# Tuning a minibinder against a Bacteroidales OmpH protein

The target was an OmpH family outer membrane protein from Bacteroidales. Its binding site ran along glutamine-rich helices dotted with methionines and leucines, and the binder was a 65-residue, two-helix miniprotein. All structures and binding changes here were computed, with none measured experimentally.

Target sequence: MKKILMIAAMALFTLTASAQAKFAYVDFNELVMLMPEADAARTQMQAAQKEAQETLQSMMEEAQTKYNEYQQKQATWTPAIKSSKEKELGEIQNRIQEFQQSIQAELQQQNQQLMDPIYKKAQEAVETLAKAGGYLFVFETSQFLYVDKAQCRDLTPDARKALNIPEGRTLEDLQKELQAQAQGQQGQQ

Starting binder: DDFLDLFKEFLEEYRELQNDFFEAMLFSGYDSEAQQRFQEASQEYQQEFQNLLQEFFRRLFGNRQ

Predicted structure:
């Protein structure tokens, strides 16, 4: 009787301890990329990209105008005038090179600044779900070699809902949307 | 006329090159391999843009024979 009661108590205690550690995983990249806030950030970045392309186009149009003048008039110019016009063409070339180097870095920096709070929001949503569900660990899918998906909970669907990600939206859908938007912007030539 | 074609050709190539870089940038941030690929794409983009611009001005100034 004493041994049976102790075994039953140990079984209850070990059952609660062994039923115990709950593990989950999440595709964090999918969450961040598909969040509505990420869509807004990308829209802002696409506007910045469009302005950059339009600025370069204006610089190229100026180069074209000055080159047309040079081709039509160079034979009639004095050496000093011809030299001054050639210098103008060189200066436009330098401005174009400098602009494109600067804008590439600025676009990258702006994108990072817009995405940082989105990463933080996604992490907070996963943490909230993990605490509510009693999960000890949530593993990011890119960081493990193996997971038993029958025994570990996939929090990605719950996190998608918490982050207002449209049901059924995929990274492939996003990639197609971005490619279509880029082609539409080019059609304004 | 050849001048207008040169300008249009440059703009088409530039936009495609920049769009490829921009898309890679938007998708780059989520693991070490993606970050490395973006760094490589960024260096290649800079080199290809310089080549494209240099070719444009070479043809524009008639530095060919």
């Amino acid at each position: 009787m004493k041994k049976i009661l102790m075994i039953a108590a140990m079984a209850l205690f070990t059952l609660t301890a062994s039923a115990q550690a709950k593990f989950a995983y999440v595709d964090f990249n999918e969450l961040v990329m598909l969040m509505p806030e990420a869509d807004a950030a990308r829209t802002q970045m696409q506007a910045a990209q469009k302005e950059a392309q339009e600025t370069l186009q204006s610089m190229m149009e100026e180069a074209q105008t000055k080159y047309n003048e040079y081709q039509q008039k160079q034979a009639t110019w004095t050496p000093a005038i011809k030299s001054s016009k050639e210098k103008e063409l060189g200066e436009i070339q330098n401005r174009i090179q400098e602009f494109q180097q600067s804008i590439q870095a600025e676009l990258q920096q702006q994108n990072q600044q817009l995405m940082d709070p989105i990463y933080k929001k996604a992490q907070e949503a996963v943490e909230t779900l993990a605490k509510a569900g009693g999960y000890l660990f949530v593993f990011e899918t890119s960081q493990f070699l193996y997971v038993d998906k029958a025994q570990c909970r996939d929090l990605t669907p719950d996190a998608r809902k918490a982050l207002n990600i449209p049901e059924g939206r995929t990274l492939e859908d996003l990639q197609k949307e971005l490619q279509a938007q880029a082609q539409g912007q080019q059609g304004q030539q | 006329d050849d001048f207008l074609d040169l300008f249009k050709e440059f703009l088409e190539e530039y936009r495609e090159l920049q769009n490829d870089f921009f898309e890679a940038m938007l998708f780059s941030g989520y693991d070490s391999e993606a970050q490395q690929r973006f760094q490589e794409a960024s260096q290649e983009y800079q080199q290809e843009f310089q080549n494209l611009l240099q070719e444009f001005f070479r043809r524009l100034f008639g530095n060919r024979q």

Each trial mutated the best binder so far, called the reference, and was compared with it.

## Trial 1: R15E, F22M, Y30R

Binder R15 hydrogen-bonded to target Q189, F22 lay against target M45, Q46 and Q49, and loop residue Y30 touched target M33. The triple mutant was predicted to bind worse and was dropped.

E15 moved to target Q186, M22 lost target Q46, and R30 reached target Y119. The lost hydrogen bond or aromatic ring may have mattered, but the mutations could not be judged separately.

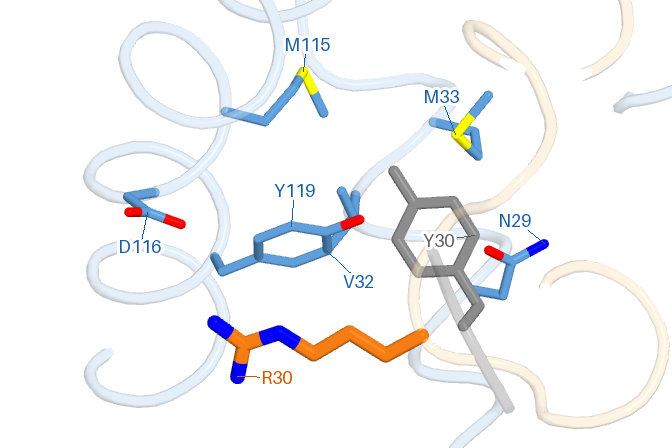
Y30R with target residues including M33, D116 and Y119 (old side chain gray, new orange, target blue). The close-ups each come from a single predicted structure, whose polar contacts are dashed; some don't hold up in repeat predictions, and the text doesn't count them.

## Trial 2: L4F, F22K, Y45A

Binder L4 grazed target Q64, F22 covered target M45, Q46 and Q49, and Y45, in the second helix, hydrogen-bonded to target Q100 and leaned on Q104. Predicted affinity decreased sharply.

F4 packed against target Q64 and K22 hydrogen-bonded to target Q181 and Q185, but K22 left target M45 and A45 hardly reached its partners. The new contacts probably could not replace two large rings.

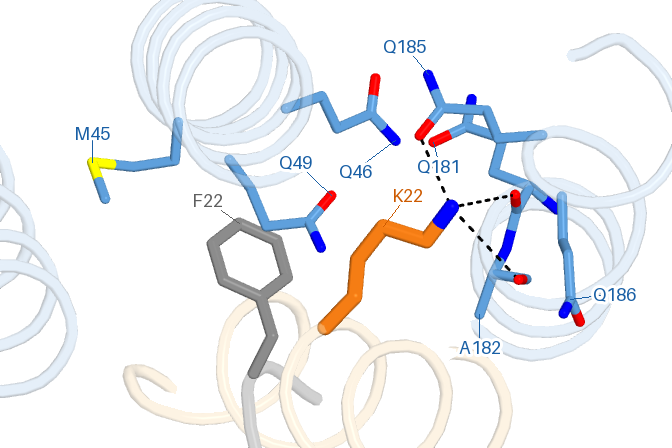
F22K with target M45, Q46, Q49, Q181 and Q185.

## Trial 3: E23I

Binder E23, in the first helix, only brushed target Q175 and Q179. Predicted binding was unchanged with isoleucine, so glutamate stayed.

I23 settled against target L178, a chemically sensible pairing that apparently added little.

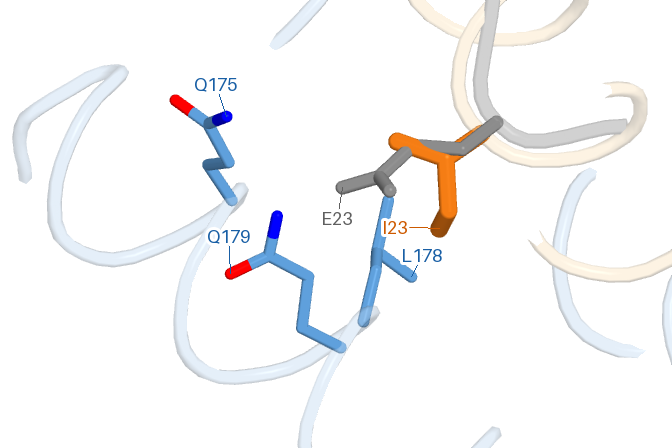
E23I with target Q175, L178 and Q179.

## Trial 4: L53V, F57I, F61L

Along the binder's second helix, L53 contacted target I96 and Q97, F57 met target Q93, and F61 met target L89. This variant was predicted to bind much worse.

V53 and I57 barely reached the target, and L61 had no stable contact. All remained hydrophobic, so lost reach was a likely cause. Valine and isoleucine also favor helices less than leucine does.

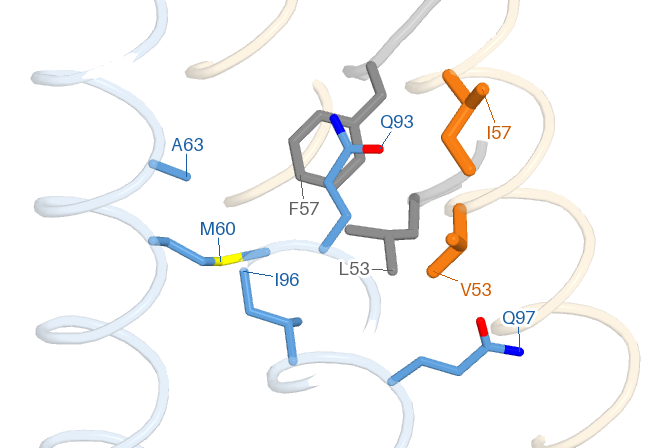
L53V and F57I with target Q93, I96 and Q97.

## Trial 5: F7Y

Binder F7, early in the first helix, rested on target M60, E61 and Q64. Adding a hydroxyl made no real difference to predicted affinity, and it was not kept.

Y7 hydrogen-bonded to target E61 but lost Q64, perhaps an even trade.

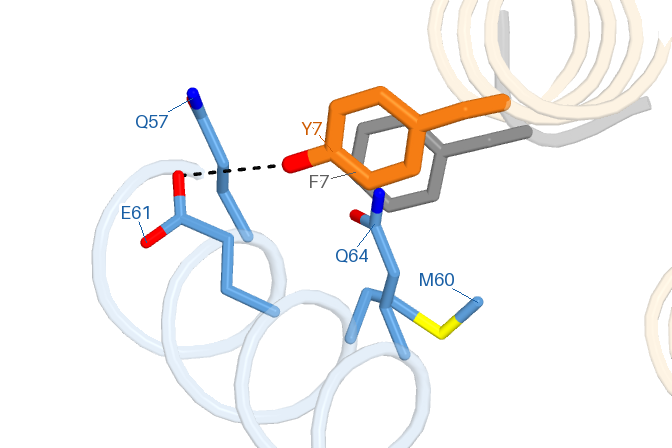
F7Y with target M60, E61 and Q64.

## Trial 6: M25L, F38N, F57Y

Binder M25 sat against target L107, Q108 and N111, F38 against target Q108, and F57 against target Q93. Together the mutations reduced predicted binding.

L25 kept the same partners and Y57 added a hydrogen bond to the target's Q93 backbone, while N38 nearly lost target Q108. Removing the ring at 38 was a plausible culprit, though it was not tested alone.

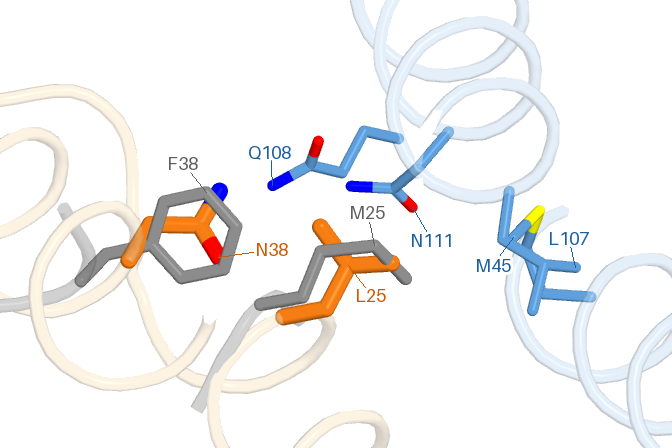
M25L and F38N with target M45, L107, Q108 and N111.

## Trial 7: F22S, S42V, L53M

Binder F22 covered target M45, Q46 and Q49, S42 made a backbone-mediated hydrogen bond with target Q104, and L53 touched target I96 and Q97. Predicted affinity fell steeply.

The complex could not be modelled reliably, leaving no contacts to explain why. Shrinking F22 to serine was one suspect.

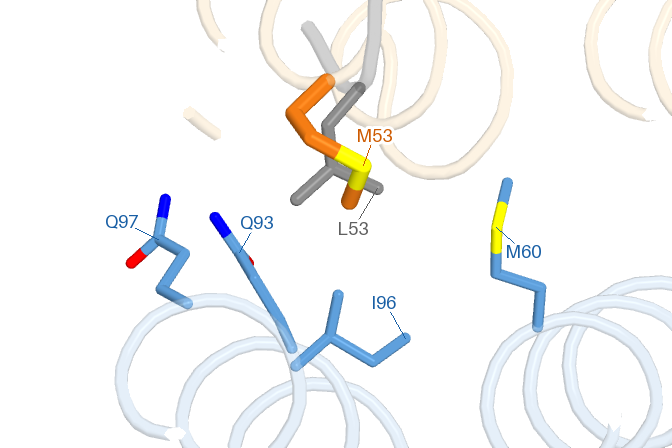
L53M with target M60, Q93, I96 and Q97.

## Trial 8: F61W

Binder F61, at the end of the second helix, lay on target L89. Tryptophan was predicted to bind about equally well, so the reference stood.

W61 retained target L89 and added Y70, suggesting that this edge had room for extra bulk but little use for it.

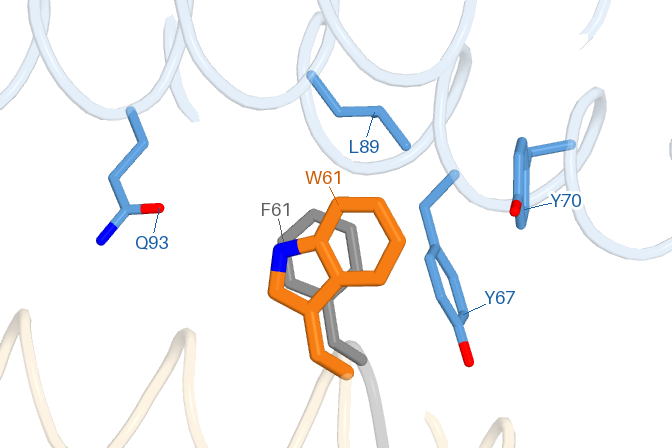
F61W with target Y67, Y70, L89 and Q93.

## Trial 9: E16I

Binder E16, in the first helix, made glancing contact with target Q186. The mutation left predicted binding unchanged and was set aside.

I16 had no lasting partner, so the position probably contributed little either way.

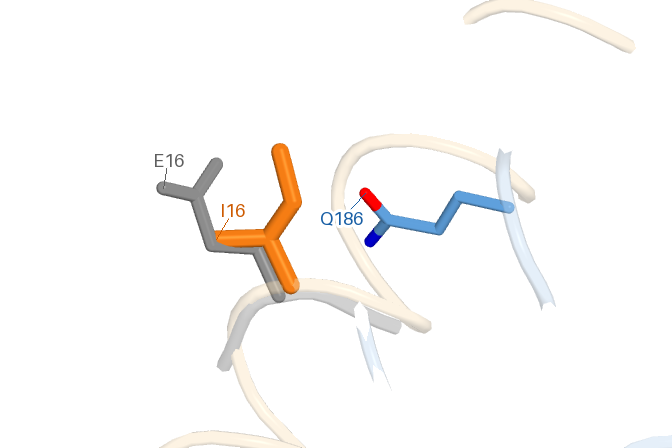
E16I with target Q186.

## Trial 10: Q46S

The binder's Q46, midway along its second helix, skimmed target Q101 and Q104. Predicted affinity increased, and this variant became the reference.

S46 hydrogen-bonded to target Q104, and binder F49 gained contact with target I96. A short side chain may have placed its hydroxyl near the amide with little flexibility to lose, while letting the helix sit closer.

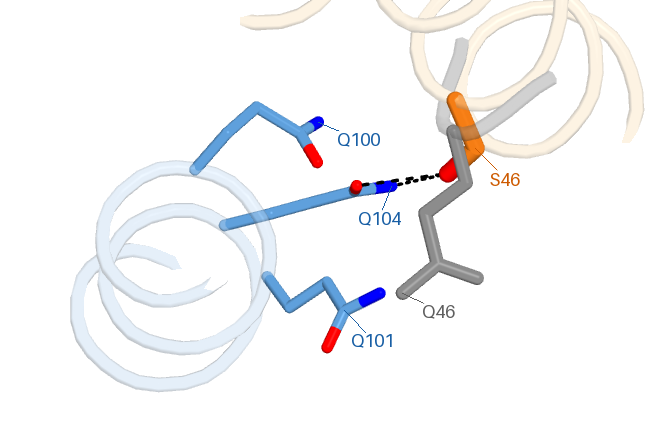
Q46S with target Q100, Q101 and Q104.

## Trial 11: M25L

Binder M25, late in the first helix, contacted target L107, Q108 and N111. With leucine alone, predicted affinity held steady, and methionine stayed.

L25 kept those partners and added a backbone-mediated hydrogen bond with target N111, while binder G29 lost one with target N29. Either hydrophobic side chain seemed to fit.

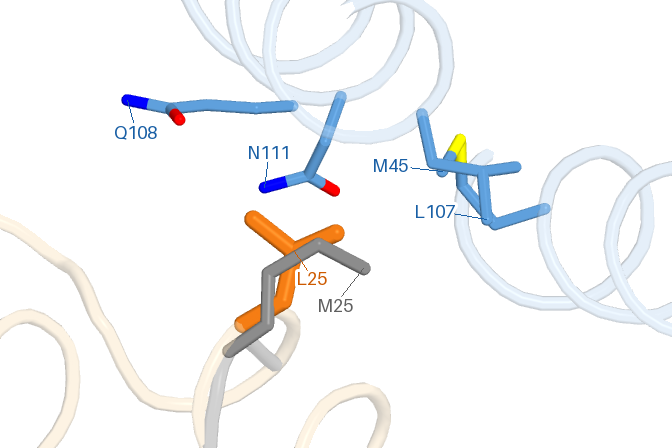
M25L with target M45, L107, Q108 and N111.

## Trial 12: Q50K

Binder Q50, in the second helix, had no consistent target partner. The lysine variant was predicted to bind no better or worse and was not retained.

K50 only grazed the neutral target Q97, which offered no opposite charge to pair with.

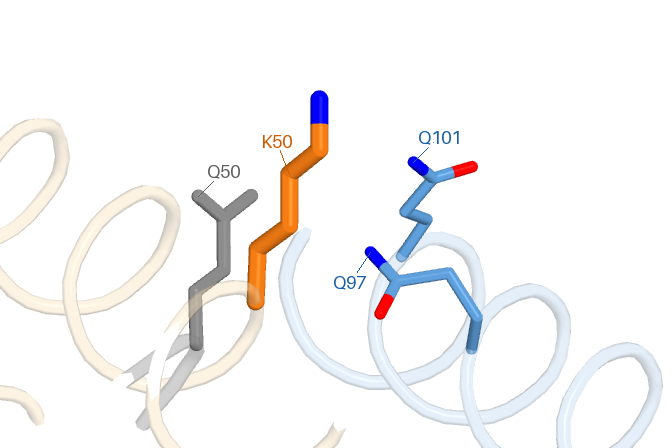
Q50K with target Q97 and Q101.

## Trial 13: E23D, F49V, Q50E

Binder E23 brushed target Q179, F49 packed against target L56, I96 and Q100, and Q50 had no regular partner. Predicted binding was greatly reduced.

Neither D23 nor E50 held a contact, and V49 kept only target Q100. Since positions 23 and 50 had tolerated other mutations, uncovering the target's hydrophobic L56 and I96 was the likeliest explanation, though unproven.

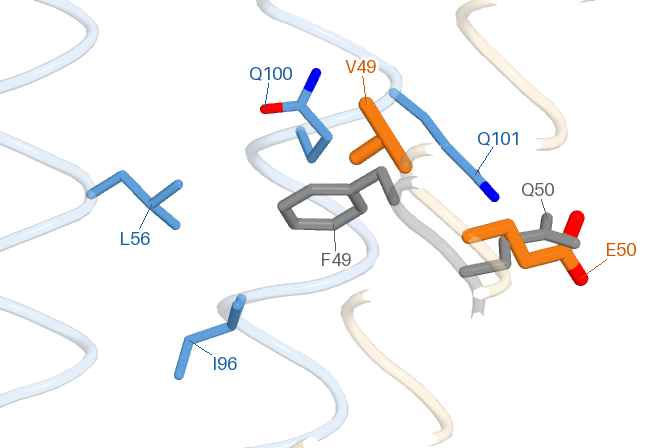
F49V and Q50E with target L56, I96, Q100 and Q101.

## Trial 14: F27I, Y45P, R64Y

Binder F27 nestled among target M33, L174, Q175 and L178, Y45 lay on target Q100 and Q104, and R64, in the tail, hydrogen-bonded to target Y70. A large decrease in predicted affinity followed.

I27 barely touched the target, and P45 and Y64 had no persistent contacts. Proline, lacking a backbone NH, may also have disrupted the second helix.

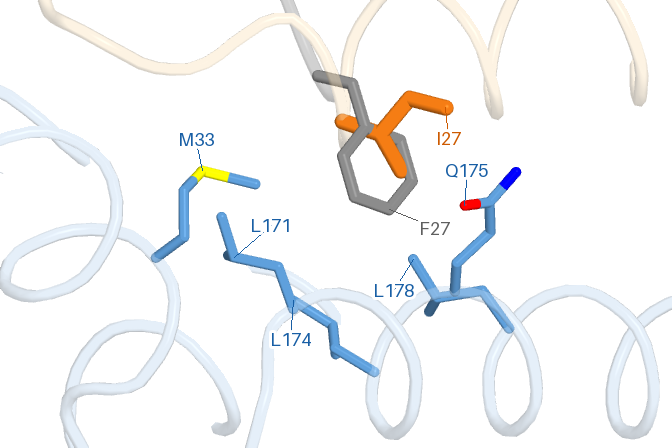
F27I with target M33, L171, L174, Q175 and L178.

## Trial 15: L4D, M25L, Y30R

Binder L4 grazed target Q64, M25 met target L107, Q108 and N111, and Y30 touched target L171 and made a backbone-mediated hydrogen bond with target N29. Predicted binding improved, and all three mutations were kept.

D4 and L25 retained the old contacts, while R30 formed a salt bridge with target D116 and packed against Y119. With M25L neutral alone, that charge pair was a plausible source of the gain. However, Y30R was never isolated, and it had accompanied reduced predicted binding in trial 1, where the salt bridge was absent.

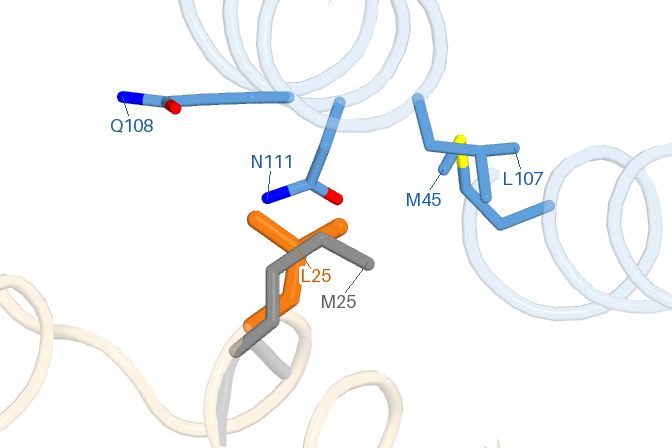
M25L with target M45, L107, Q108 and N111.

## The final design

The best design carried L4D, M25L, Y30R and Q46S. It had a confidently modelled interface and was predicted to bind much better than the start.

Final binder: DDFDDLFKEFLEEYRELQNDFFEALLFSGRDSEAQQRFQEASQEYSQEFQNLLQEFFRRLFGNRQ

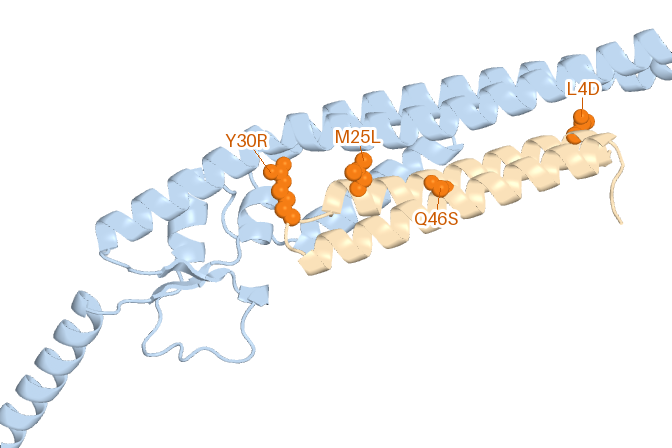
The final complex, with the target pale blue, the binder pale orange and mutated side chains as orange spheres.

## What this target wants

The predictions favored large hydrophobic side chains along both binder helices: F22 against target M45, F27 against target L174 and L178, Y45 against target Q104, F49 against target L56 and I96, and L53 and F57 around target Q93 and I96. This evidence came from combined mutations, so individual contributions remained uncertain. Binder position 25 accepted methionine or leucine, and positions 7 and 61 accepted larger aromatics.

Among polar residues, the clearest predicted preference was serine at binder position 46, facing target Q104. Arginine at 30, beside target D116, was promising but less certain. Binder Q18 and N19 hydrogen-bonded to target Q49 and Q53 in the final model but were never mutated.

The predictions argued against shrinking the hydrophobic core of the interface or putting proline inside a helix, and showed no reward for extra peripheral contacts alone.